Biochemist: What surface does this 73-residue minibinder cover on its target, a DUF6057 family protein from Parabacteroides?

Target: MEENPLNKAALDYTIGTLLLSKDLPAIKTFVERFSGTEVLPALPEPLQQAVISYAEHDPEYCRKYGVTDKVLSEFSIFKQRVLGLRHARQNVATGIADYQPTFWYYLILSK

Starting binder: DSSDDLEEIMEFLMNLAKNSPKFRKYVRFAANSPGYRDKLETFKNFYGRNFPSFGSPEDFERFFEILLDLVEN

Backbone model:
Amino acid sequence: MEENPLNKAALDYTIGTLLLSKDLPAIKTFVERFSGTEVLPALPEPLQQAVISYAEHDPEYCRKYGVTDKVLSEFSIFKQRVLGLRHARQNVATGIADYQPTFWYYLILSK
Amino acid sequence: DSSDDLEEIMEFLMNLAKNSPKFRKYVRFAANSPGYRDKLETFKNFYGRNFPSFGSPEDFERFFEILLDLVEN
């Protein structure tokens, strides 16, 4: 069945608002309710990044709700770089500038 | 059916407006912030292909008016 474009727009705007608000509990509730349903059959990458952010110590949970191994691996690299920068007392924003297109960067560095 | 999907999304948003002070604070902040659309455009670049999938600036503003109405009422 052809999906309703208004439903698609409403979904995308809702996800965007959730991510921009940094409301991790609301994102968790959204993902648990809609992931794998006809509304949200797959998680877009920024939403996968948000799931890891609230469930970083539970990779089975992340996989259950649709986080790919690619994104999980990227988070490992990101986390190690941040930890290394902080240990070396280096500027984190400069050292992870290549992550600027990710929710992880937004969560850590934006106000 | 597709009308049920929109209703489920709206029910979720109404529940957030009722039960999440952080969501309400952000919606009110965004209503008064010229930088909100720039931040959404930033996430559109990451999201890539369909986010926000096919809206116009006017459609986005109307969605936001719906959110603000949920928060205020």

Structural biologist: A largely helical face with neighbouring loops, mixing hydrophobic and charged side chains. All structures and outcomes here are computed, not measured. Each step modifies the best design so far, and only improvements carry forward.

Biochemist: Which way does affinity move with Y26F/N50E?

Structural biologist: Upward, in the prediction, so both changes stay. Binder F26 in helix 2 keeps tyrosine's contacts with target T17, L20 and S21, suggesting the hydroxyl is dispensable. In helix 3, where N50 had no steady partner, E50 hydrogen-bonds to the backbone of target E45, despite their like charges. Either change could be responsible.

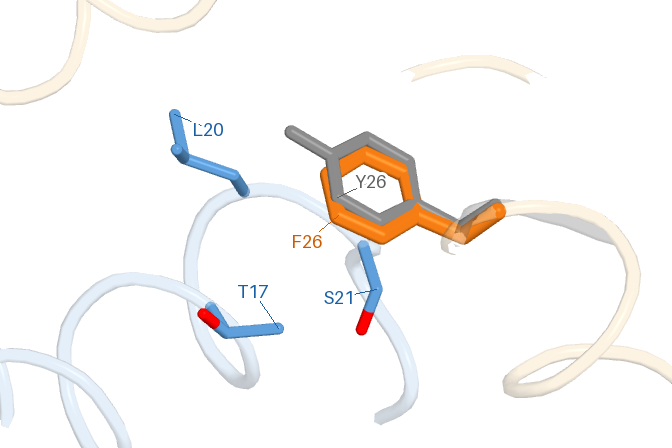
Y26F beside target T17, L20 and S21, with the old side chain gray, the new orange and target residues blue. Here and below, any dashes link polar atoms that lie close in one sampled model; the text counts only contacts that most of the models share.

Biochemist: Is M14S/K39E/Y47W neutral for binding?

Structural biologist: Yes, predicted neutral, so it is dropped. The larger W47 in helix 3 trades target I15 and G16 for L19, T102, F103, Y106 and a hydrogen bond to P101's backbone, without net benefit. Binder S14 and E39 make no lasting contact.

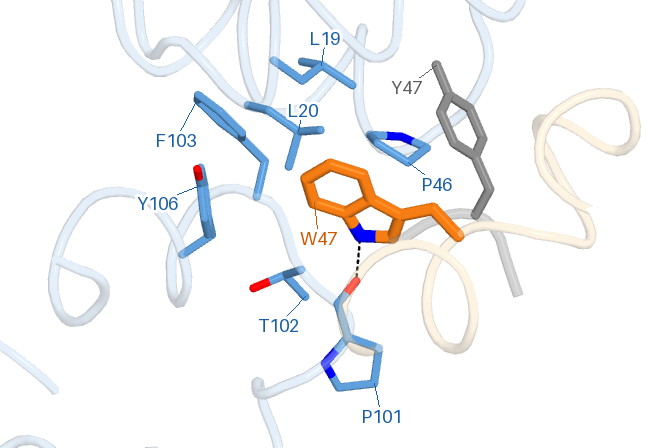
Y47W with target L19, P46, P101, F103 and Y106.

Biochemist: L6M/I9A/T42Y would impair recognition. True?

Structural biologist: True, as modelled. In helix 1, M6 reaches target L11, E38 and V39, while the smaller A9 exchanges target L11 for F34. Binder Y42 leaves target L20 and Y106 for Q100's backbone. The binder shifts and its E11 loses a salt bridge to target R33, which may contribute.

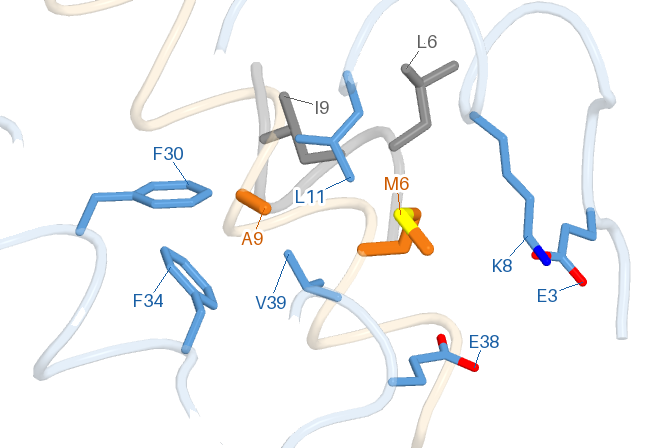
I9A and L6M with target L11, F34, E38 and V39.

Biochemist: How would you classify I9A/Y47W/F54M?

Structural biologist: Strongly affinity-reducing, by prediction. Previously, binder I9 met target L11 and V39, and binder F54 met target Y13. The variant cannot be placed reliably, so its contacts offer no explanation.

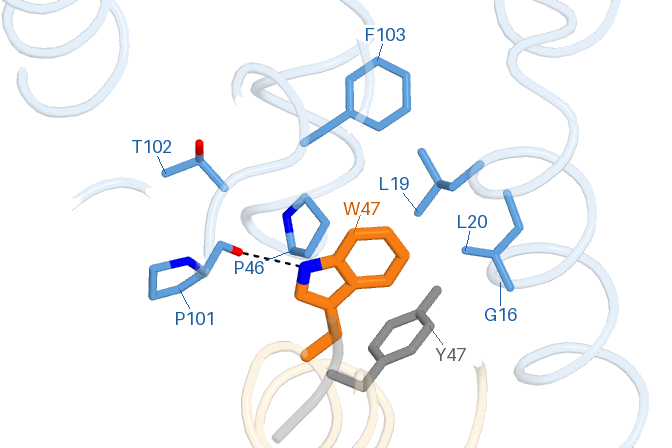
Y47W with target G16, L19, P46 and F103.

Biochemist: Is I9A/R49K/F60M worth pursuing?

Structural biologist: No, predicted binding is far worse. Binder A9 only grazes target L11 and F34, perhaps leaving a gap where isoleucine sat. In helix 4, M60 retains target Y13, while binder position 49 stays uninvolved. No single culprit is isolated.

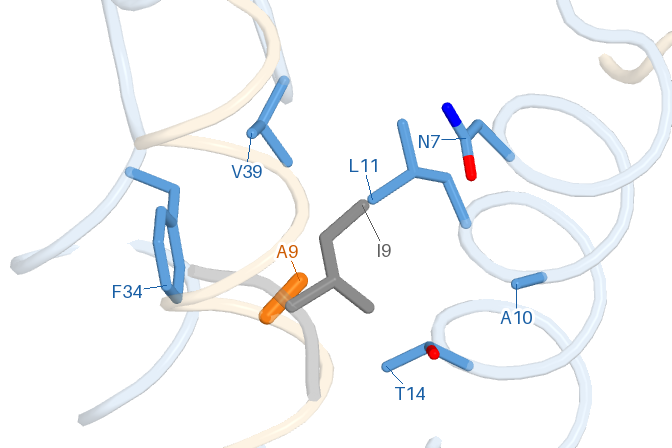
I9A with target L11, F34 and V39.

Biochemist: Quick check on K39E/T42Y/Y47W: gain, loss or wash?

Structural biologist: A predicted gain, and all three carry forward. Binder W47 spreads its broad ring against target L19, P46, F103 and Y106 and hydrogen-bonds to P101's backbone. Binder E39 remains marginal, and Y42 swaps threonine's packing for glancing contact with target Q100 and Y105. K39E/Y47W was neutral alongside M14S, so adding Y42 or retaining M14 seems to matter.

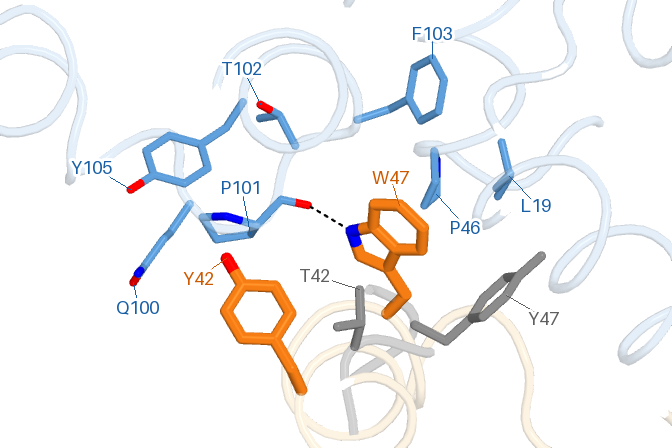
Y47W and T42Y with target L19, P46, Q100, P101 and Y105.

Biochemist: Where does S2L/Y42F/F63Q take affinity?

Structural biologist: Sharply downward, as computed. Binder F63 in helix 4 rested against target Y13 and T14; polar glutamine holds neither, a plausible cause. Binder F42 settles against target Y106, and position 2 keeps its backbone hydrogen bond to target N7.

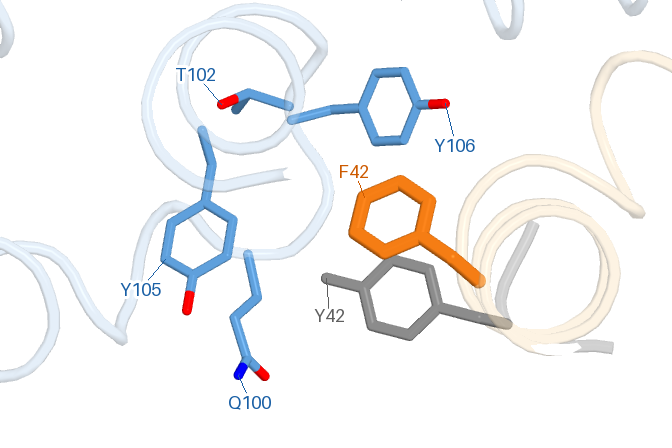
Y42F with target Q100, T102, Y105 and Y106.

Biochemist: Is E11R/F12Y/L13A neutral?

Structural biologist: No, it is predicted to be very detrimental, with no dependable bound arrangement. Only the old contacts offer clues: the changes reverse a charge paired with target R33, add a hydroxyl near its hydrophobic L18, F30 and F34, and shorten the leucine against its T14.

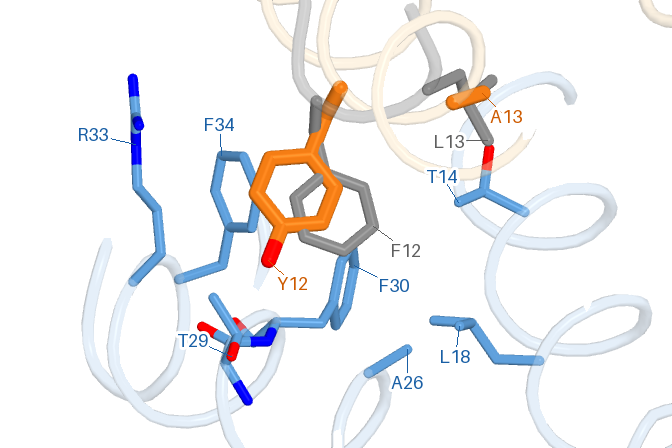
F12Y and L13A with target T14, L18, F30 and F34.

Biochemist: S20R/K22M/E50Q would weaken recognition. True?

Structural biologist: True, in the prediction, even though loop residue R20 gains a salt bridge to target D23, which binder M22 still touches. Binder Q50 loses the hydrogen bond to target E45's backbone, possibly outweighing that gain.

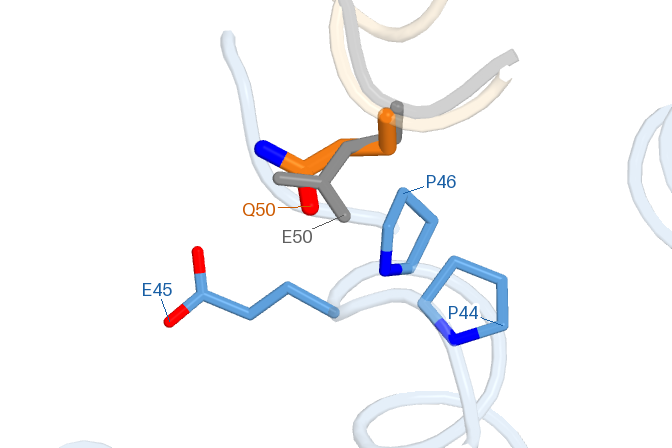
E50Q with target P44, E45 and P46.

Biochemist: Is I9A/A17V/F60M affinity-enhancing, affinity-reducing or neutral?

Structural biologist: Affinity-enhancing, as modelled, making this the best design so far. Binder A9 moves from target A10 and L11 to F34 and V39, while binder D5 and E8 replace E11 in pairing with target R33. Binder V17 has no steady target partner, and M60 loses most of phenylalanine's contacts. I9A/F60M fared badly earlier with R49K, so context apparently matters.

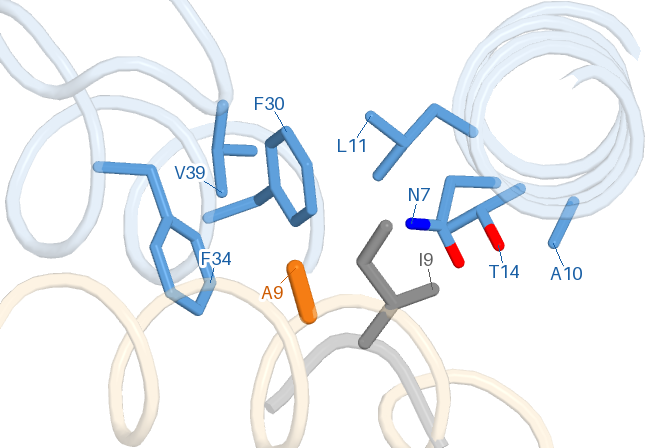
I9A with target A10, L11, F34 and V39.

Biochemist: Does Y36R/L40I/F54M merit pursuing?

Structural biologist: No, it is expected to bind far worse. In helix 3, R36 loses tyrosine's hydrogen bond to target Y106, and I40 loses a light touch on target L20. Loop residue M54 keeps target D12 and Y13 but not G16. The salt bridges to target R33 also disappear.

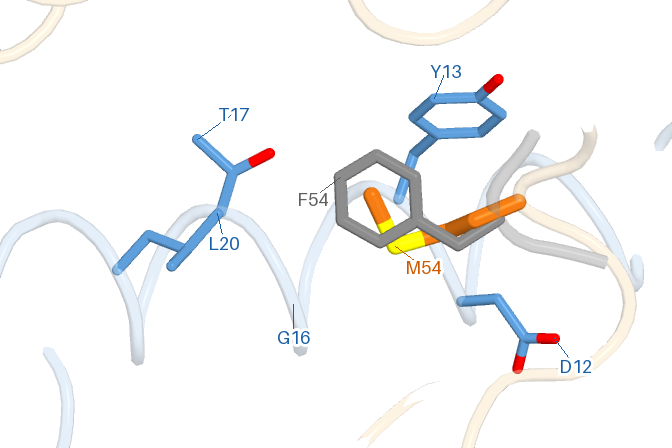
F54M with target D12, Y13 and G16.

Biochemist: E8A/F54M: gain, loss or wash?

Structural biologist: A predicted wash, so neither stays. Binder M54 covers target D12, Y13 and G16 as phenylalanine did. Binder A8 retains target F34, and the salt bridges to target R33 vanish, suggesting they are not essential.

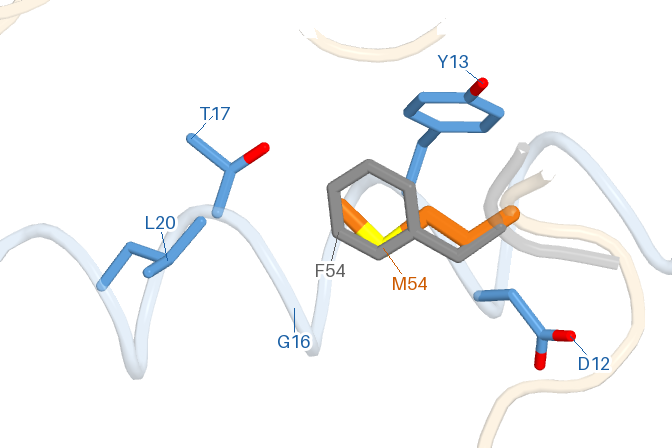
F54M beside target D12, Y13, G16 and T17.

Biochemist: Which way does M10A/D38K/F54M move affinity?

Structural biologist: Nowhere much, by prediction, so these are dropped too. Binder A10 gives up methionine's contact with target N7, and binder K38 loses a faint one with target K111. Methionine again substitutes at 54, hinting that Y36R or L40I drove the earlier loss.

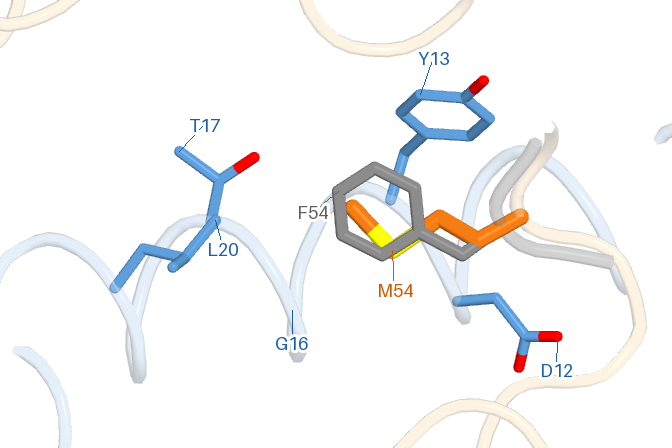
F54M near target Y13, G16 and L20.

Biochemist: Is F51Y/D59N/F64Y neutral for binding?

Structural biologist: No, the modelled effect is strongly detrimental. Loop residue Y51 loses target L19. In helix 4, Y64 hydrogen-bonds to target T17 but loses L20, while N59 leans against target Y13. Burying new hydroxyls near those leucines may cost more than a hydrogen bond repays.

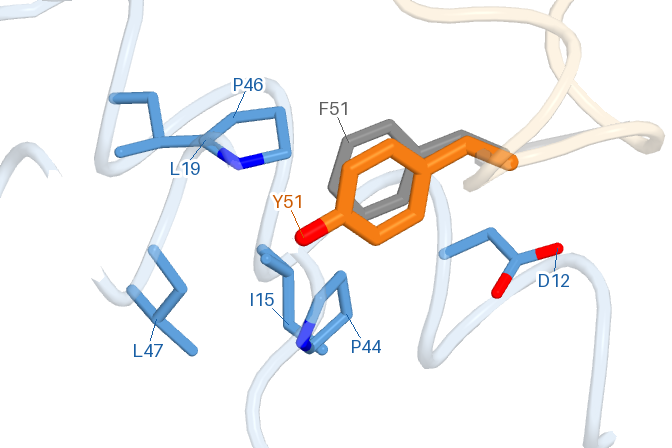
F51Y with target D12, I15, L19 and P44.

Biochemist: F26I/D38A/L67Q would impair recognition. True?

Structural biologist: True, and severely, by prediction; no reliable placement emerges. Binder F26 lay against target L20 and S21, whereas binder D38 and L67 had little or no target contact. Losing the ring, or disturbing the binder's fold with polar Q67, might explain it.

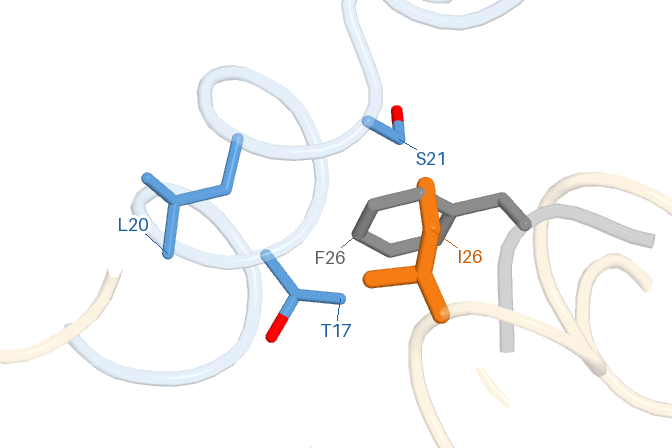
F26I with target T17, L20 and S21.

Biochemist: How would you classify F46Y/G55S?

Structural biologist: Strongly affinity-reducing, as computed. Binder Y46 keeps target P101 but loses Q100, and binder S55 loses the backbone hydrogen bond to target Y13. Glycine may permit a loop shape that serine disfavors, though neither change is isolated.

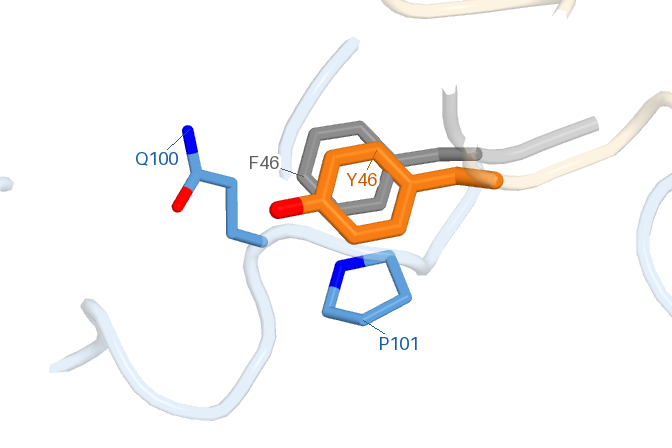
F46Y with target Q100 and P101.

Biochemist: Is D5N/A9G/F46L worth pursuing?

Structural biologist: No, predicted binding is much weaker. Uncharged N5 cannot form the salt bridge to target R33. Binder G9 loses alanine's snug contact with target F34 and V39, and may loosen helix 1. Binder L46 still meets target Q100 and P101.

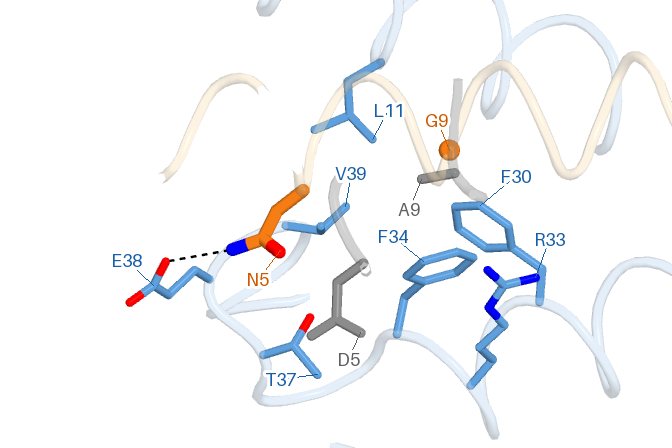
A9G and D5N with target R33, F34 and V39.

Biochemist: Which design comes out best?

Structural biologist: The one carrying I9A/A17V/Y26F/K39E/T42Y/Y47W/N50E/F60M. It is predicted to bind far better than the start, with a confidently modelled interface.

Final binder: DSSDDLEEAMEFLMNLVKNSPKFRKFVRFAANSPGYRDELEYFKNFWGREFPSFGSPEDMERFFEILLDLVEN

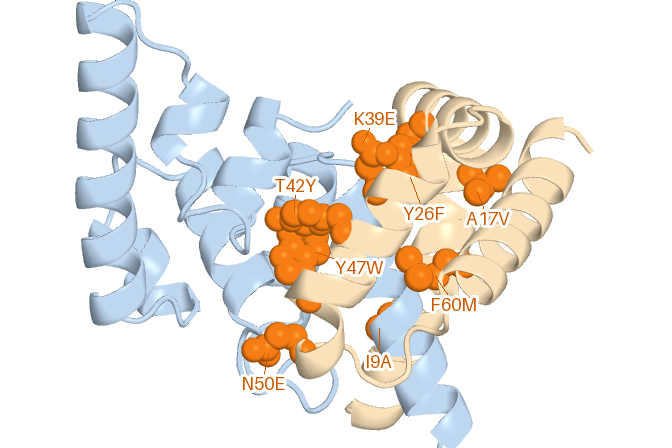
The whole final complex, target pale blue and binder pale orange, with side chains that differ from the start as orange spheres.

Biochemist: So what does this target want from a binder?

Structural biologist: The predictions favor hydrophobic coverage of the target helix spanning Y13 to S21, supplied by binder F12, L13, F26, F43, F51, F63 and F64. Position 54 accepts phenylalanine or methionine. Against target Q100 to Y106, they favor aromatics that also hydrogen-bond: binder Y36, Y42 and W47. They also favor binder E50 beside target P44 to P46, and glycine at binder 55. Alanine suits binder position 9 only in some contexts, and salt bridges look secondary.

Avoid hydroxyls on binder F12, F46, F51 and F64, glutamine at 63 or 67, and glycine at 9. Each appears in a design predicted to bind far worse, although always alongside other changes.